# Designing a minibinder against an acyl-CoA thioesterase

An exposed β-strand poses a chemical problem for a binder. Its backbone offers hydrogen bonds, but water already satisfies them, and the side chains around it mix greasy patches with charges of both signs. Here an 82-residue minibinder faces such a site on an acyl-CoA thioesterase from Actinomycetota. Every verdict on binding, like every structure, comes from computation rather than measurement.

Target: MGEESWLELRFRDVDAFGHVYHAEYLTFLDTLRARWFASVGVDDPEQYVVARVEIDYLSSLVLADDRVRATFEVERVGTSSVTLREAVIAGDGREVARTRVVVVLRDPATGASRPVRDHERTALALSKSSGSLD

Starting binder: GKYRYVYPDDDFDEEFDLDPPEYMSFPPEYDSDRDMERYANEVISELRRGGAPLRVYIGYVRNEEDPDNPKDVFVMRAKYLN

Predicted structure:
Amino acid sequence: MGEESWLELRFRDVDAFGHVYHAEYLTFLDTLRARWFASVGVDDPEQYVVARVEIDYLSSLVLADDRVRATFEVERVGTSSVTLREAVIAGDGREVARTRVVVVLRDPATGASRPVRDHERTALALSKSSGSLD
Amino acid sequence: GKYRYVYPDDDFDEEFDLDPPEYMSFPPEYDSDRDMERYANEVISELRRGGAPLRVYIGYVRNEEDPDNPKDVFVMRAKYLN
């Protein structure tokens, strides 16, 4: 059973031409990624840094698109890092952006990187076989 | 800052091609990560104006040309997709 996690587009998200600011795609992904990490069982799911981003801006979003969701697929689990392939999906099902990111898990007490824990590694592996629901 | 790219973490740096056809870096005189993000956003906005799909790389690369004074350099590279 999967749960959909949507973000509503807001008037403040668009530029003077009516298009969602490109930087907001990254903000949407940050929010949705933390929710996804929580849902799969990553500890402290907001405690990471983004080390690398590759993003394909495939089409524009406008306020009338209403909302976005994202998909997450684990590509690799490293010592302290997780490589994800992600997509931003508009309300009509259009893939508007696609990303490959490397995130590094962070120890909130020290601010330093931390190893991926055994239970997190297992959960991330299981999520890969289950796939994302749109 | 509170959030920085973890660099170097030896288990991920080889996963990205940071050498697309066009290389951009922001000069060190920018005062903050916010200034660098603002300039990156302006460049991306301009590149997207024509409507063609665009791939963007974002990250920091350690510059060690002076081994006594290594620096993290913000890197943004872009290319159009076919």

Initially, binder L54, V56 and I58 pair their backbones with target Y57, I55 and V53, flanked by a binder helix and loop. Each mutant of the binder is compared with the reference, the best design so far, and its mutations carry forward only if it becomes the new reference.

1. Does I44S with V56N do anything to binding? Binder I44, in the helix, rests against target H22 and Y57, and binder V56, in the pairing strand, meets the same tyrosine. Yes, predicted binding weakens greatly, and no reliable pose emerges. Two polar replacements probably suit this aromatic patch poorly.

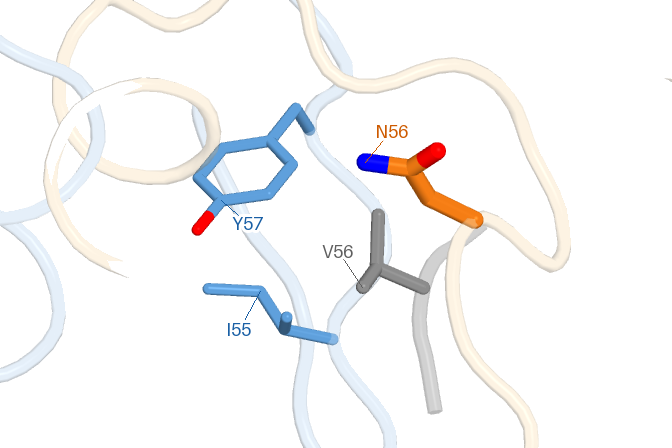
V56N is overlaid on the reference pose near target I55 and Y57, with the old side chain gray, the new one orange and target residues blue. The close-ups each come from a single predicted structure, whose polar contacts are dashed; some don't hold up in repeat predictions, and the text doesn't count them.

2. Does F16L with R55N tend to improve or spoil modelled binding? Binder F16, in the second strand, lies against target R52, E54, R100 and V102, while binder R55 forms salt bridges with target E54 and D56. The pair is predicted to spoil it badly, leaving the pose uncertain. Losing a positive charge opposite two acids is one plausible cause.

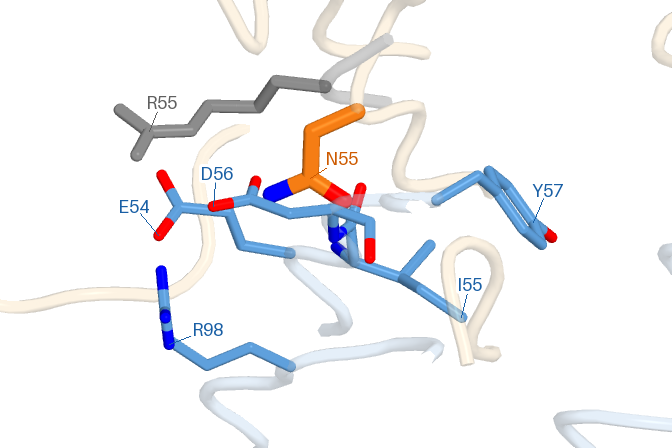
R55N is overlaid on the reference pose near target E54 and D56.

3. Is the R4Y, V56Y mutant expected to bind more or less avidly than the reference? Binder R4, in the first strand, grazes target V49, and binder V56 sits against target Y57. Far less avidly, the prediction says, with no dependable pose. Tyrosine may be too bulky for valine's place.

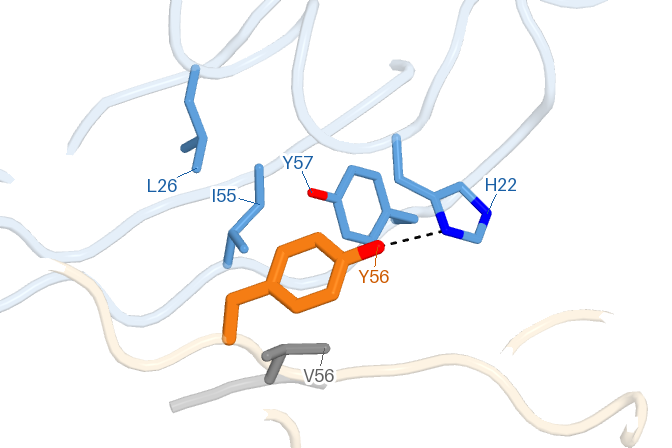
V56Y is shown with target H22, L26, I55 and Y57.

4. Does D11N with F16Y strengthen the binder's computed hold? Binder D11, in the loop, hydrogen-bonds with target R76, T79, S80 and S81, while binder F16 covers the patch around target R100. No, predicted binding stays roughly where it was, and the reference stands. Binder N11 makes no lasting contact and Y16 keeps only target R100, so the lost contacts may contribute little.

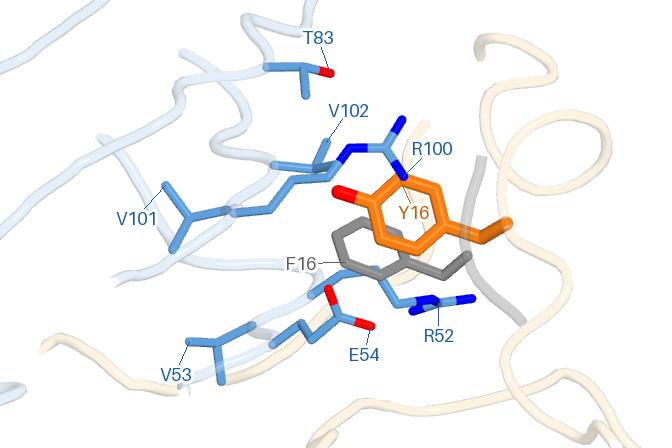
F16Y is shown with target R52, E54, R100 and V102.

5. True or false: would F12Y with R55W favor modelled binding? Binder F12, in the loop, nestles among target A51, R52, V102 and V104, and binder R55 pairs with target E54 and D56. False; the pair is predicted to disfavor it strongly. No trustworthy pose shows why, though tryptophan cannot replace the salt bridges.

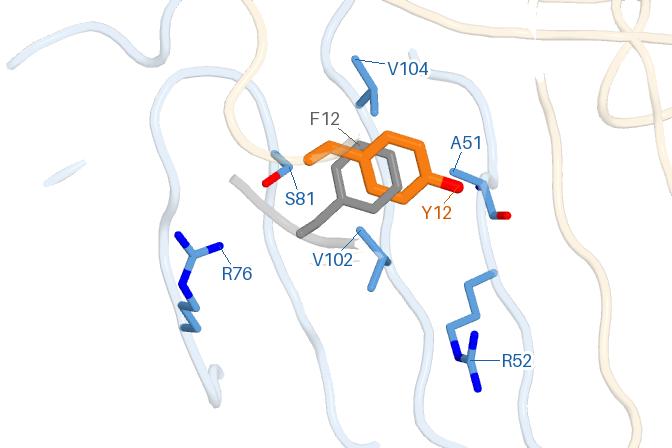
F12Y is shown with target A51, R52, V102 and V104.

6. Does D11S with R55K affect binding at all? Binder D11 hydrogen-bonds around target S81, and binder R55 reaches target E54 and D56. Yes, computed binding weakens, and the pose is unresolved. Lysine keeps the charge, so arginine's reach may matter, although D11S could also be responsible.

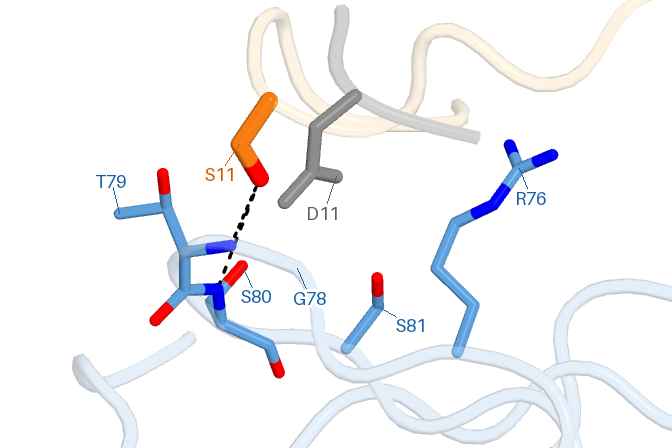
D11S is shown with target R76 and G78 through S81.

7. Would S45D with L81R improve or spoil predicted binding? Binder S45, in the helix, has no regular partner, while L81, near the binder's end, touches target D56. The mutations are expected to spoil it severely. Arginine near an aspartate sounds attractive, and without a credible pose the result goes unexplained.

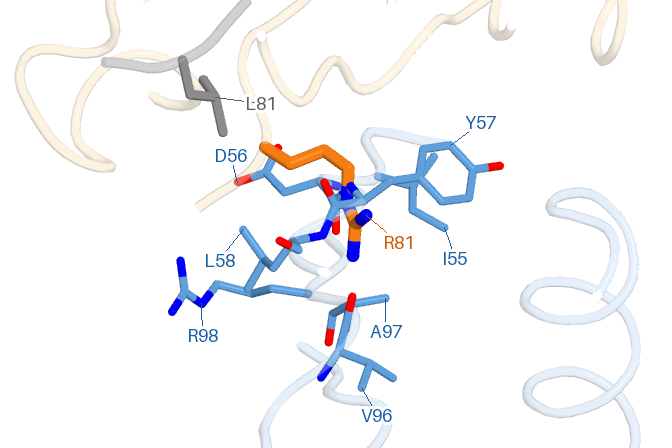
L81R is overlaid on the reference pose near target D56, L58 and R98.

8. Is the E37L mutant expected to be a more or less avid binder? Its original helix residue, E37, makes no consistent target contact. More avid, by prediction, and it becomes the reference. Binder L37 settles against target A23, and binder K2, Y3 and N41 gain contacts with target E46, V50 and Y21, respectively. Leucine probably suits the nonpolar alanine better than glutamate does.

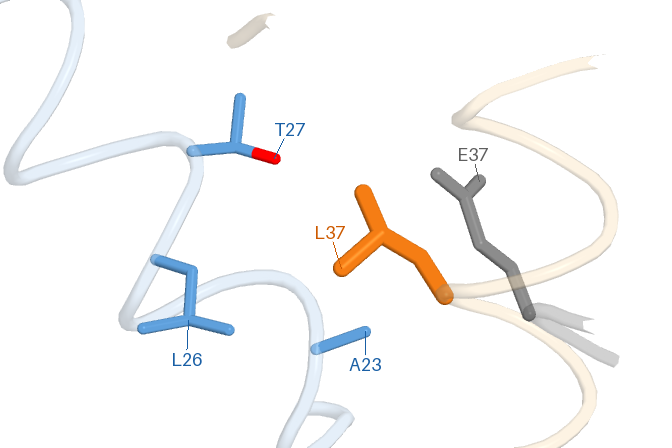
E37L is shown with target A23, L26 and T27.

9. Does Y7F with F12D tighten the binder's predicted grip? In the reference, binder loop residue Y7 leans on target V104, and binder F12 on target R52 and V102. Yes, modelled binding strengthens, and both mutations enter the reference. Binder F7 has no stable contact, but D12 hydrogen-bonds to target S81, and binder D13 gains a salt bridge with target R52. An acidic loop may suit this polar, arginine-bearing surface, though neither mutation is tested alone.

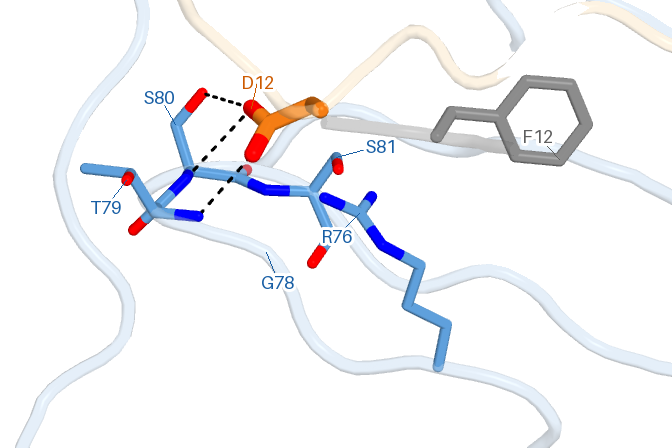
F12D is shown near target R76 and S81, with the earlier binder overlaid on the mutant's pose.

10. Is it true that D11Y with F16I favors computed binding? Binder D11 now only brushes target T79, while binder F16 still covers target R52, E54, R100 and V102. False; predicted binding drops. Binder Y11 reaches target R52 and V102, but binder I16 retains only target R52, and binder I58 loses its packing against target V53. Those losses may outweigh the gain.

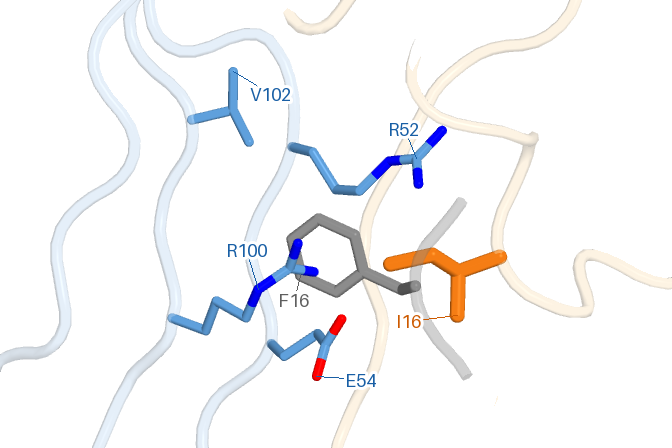
F16I is shown with target R52, E54, R100 and V102.

11. Does D9P with D12E change binding? Binder D9 skims target S80, and binder D12 hydrogen-bonds to target S81. Yes, it weakens in the prediction. Binder P9 grazes target V104, binder E12 finds no steady partner, and binder D13 loses its bridge to target R52. Either a stiffer backbone or a longer acid could unsettle the loop.

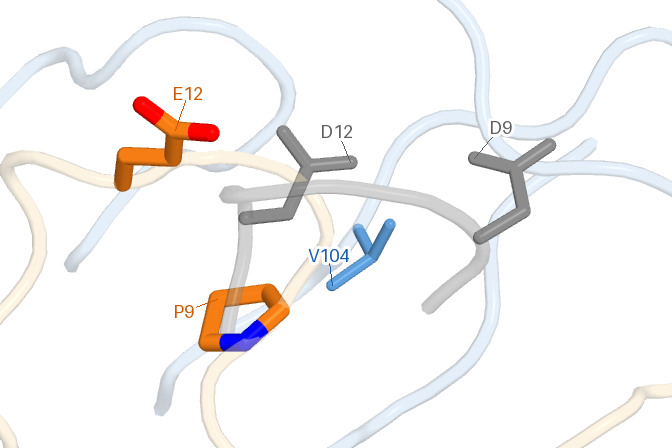
D12E and D9P are shown with target V104, with the earlier binder overlaid on the mutant's pose.

12. Does D12Y alone tend to help or harm modelled binding? It replaces the aspartate bonded to target S81. The mutation is predicted to harm binding. Binder Y12 lies against target R52 instead, and binder D13 switches its salt bridge from target R52 to R100. This suggests that the short acid arranges the loop better than a large ring does.

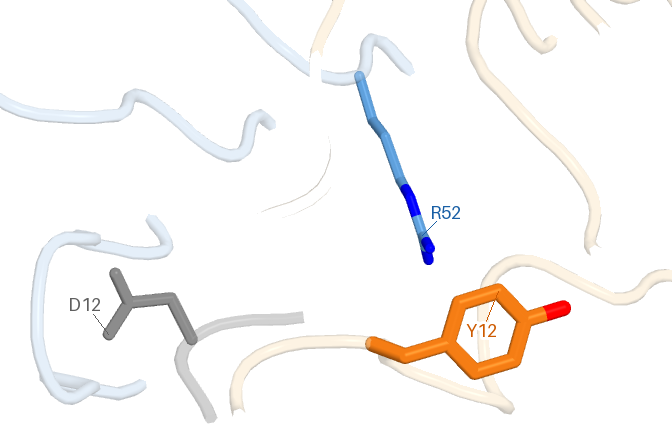
D12Y is shown with target R52, with the earlier binder overlaid on the mutant's pose.

13. Is the Y3K, D10S mutant predicted to bind less or more avidly? Binder Y3, in the first strand, touches target L26 and V50 and hydrogen-bonds to that leucine's backbone; binder D10 brushes target T79. Less avidly, as modelled. Neither replacement holds a contact, the binder shifts, and its K2 lets go of target D30, Y48 and V50. The tyrosine may anchor this strand.

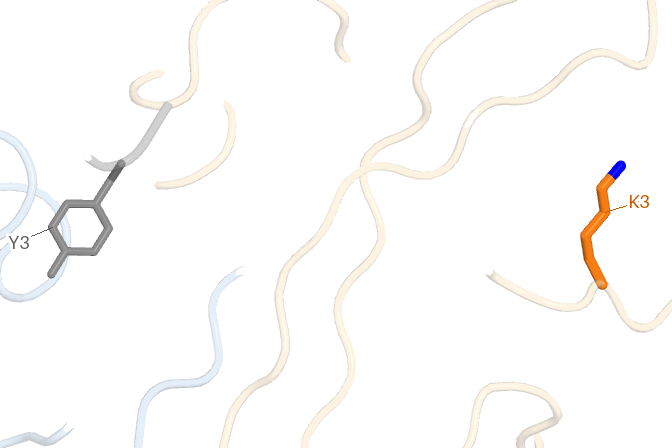
Y3K is shown with the earlier binder overlaid on the mutant's pose and no target residue near enough to draw.

14. Does Y3R with N41L strengthen the modelled hold? Binder Y3 rests on target L26 and V50, while binder N41, in the helix, touches target Y21 and hydrogen-bonds to the target backbone at H22 and A23. No, predicted binding gets much weaker. Binder L41 still meets target H22 and A23, but binder R3 is unengaged and K2 loses the same contacts as before. Losing both the ring and asparagine's polar amide may compound the damage.

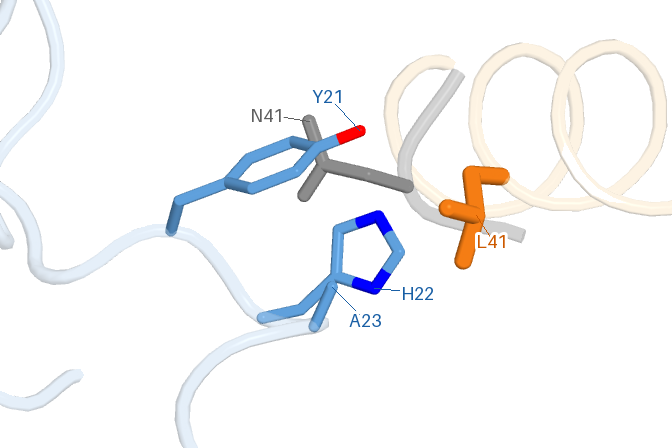
N41L is shown with target Y21, H22 and A23.

15. True or false: would V56R alone favor predicted binding? Binder V56 pairs with the backbone of target I55 and sits against target Y57. False; computed binding falls sharply, with no reliable pose. As with the asparagine and tyrosine mutants, the likely lesson is that this spot needs something compact and nonpolar.

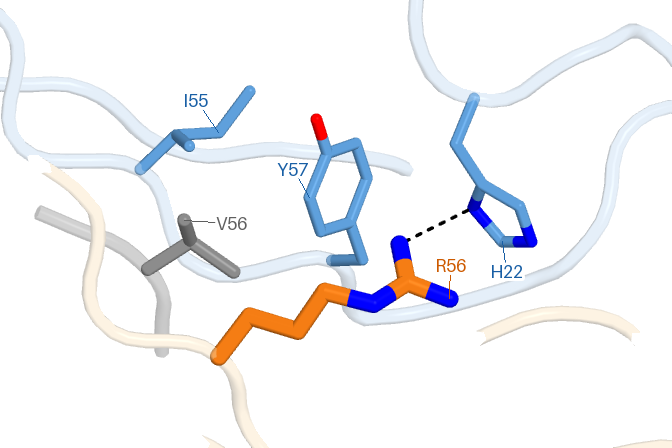
V56R is shown with target H22, I55 and Y57.

16. Does D12A with L81F make any difference? Binder D12 bonds to target S81, and binder L81 touches target D56. Yes, predicted binding weakens. Binder F81 adds a contact with target L58, but binder A12 only grazes target S81. The missing hydrogen bond is a plausible cause, in line with D12Y.

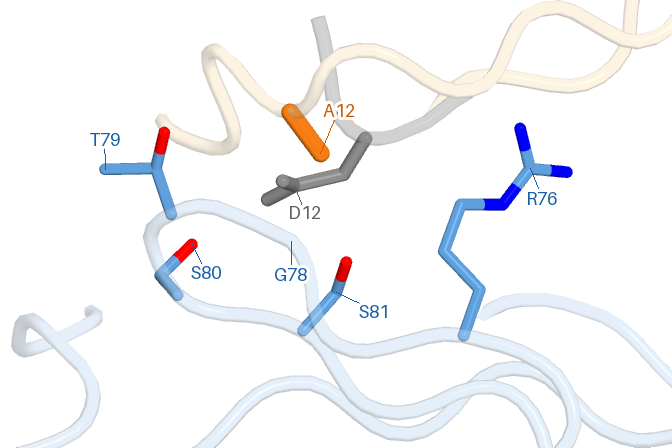
D12A is shown with target R76 and G78 through S81.

17. Does D33Y with Y57D tend to improve or spoil computed binding? Binder D33, in the helix, has no steady partner, and the binder's own Y57 lightly touches target R52, V53 and E54. The pair is predicted to improve it greatly and joins the reference. Binder Y33 lies against target D30, V50 and V53, and the pose shifts, bringing binder F7 onto target V49, V104 and S113 while binder K2 loses contacts. Binder D57 sits near the like-charged target E54, so the new aromatic packing seems the likelier benefit, though the mutations are not separated.

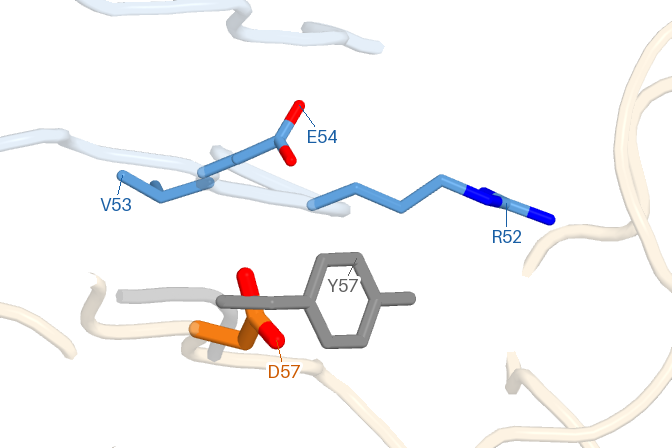
Y57D is shown with target R52, V53 and E54.

The best design overall is mutant 17, which carries Y7F, F12D, D33Y, E37L and Y57D. Its interface is confidently modelled, and its predicted binding is far better than the starting binder's.

Final binder: GKYRYVFPDDDDDEEFDLDPPEYMSFPPEYDSYRDMLRYANEVISELRRGGAPLRVDIGYVRNEEDPDNPKDVFVMRAKYLN

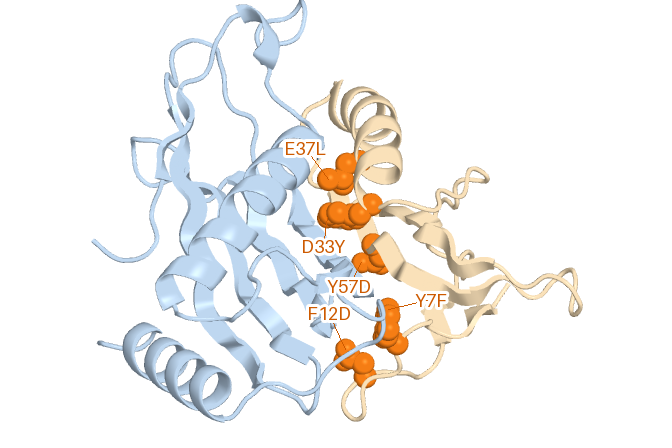
The final complex shows the target in pale blue, the binder in pale orange and the side chains that differ from the start as orange spheres.

So what does this target want? The predictions favor a binder strand whose L54, V56, I58 and Y60 pair with the target backbone at Y57, I55, V53 and A51. They favor a compact, nonpolar valine at binder position 56. Paired mutations suggest, less firmly, keeping arginine at binder position 55 for target D56 and a hydrophobic residue at binder position 44 for target H22 and Y57.

On the binder's helix, the predictions favor leucine at 37, which ends up against target L26, and probably tyrosine at 33. In its loop, they favor a short acid at 12, which finally forms a salt bridge with target R52, and the best pose also uses an aromatic ring at 7. The binder changes to avoid are polar or bulky residues at 56, replacements for D12 or R55, and basic residues at 3, at least in poses where Y3 meets the target.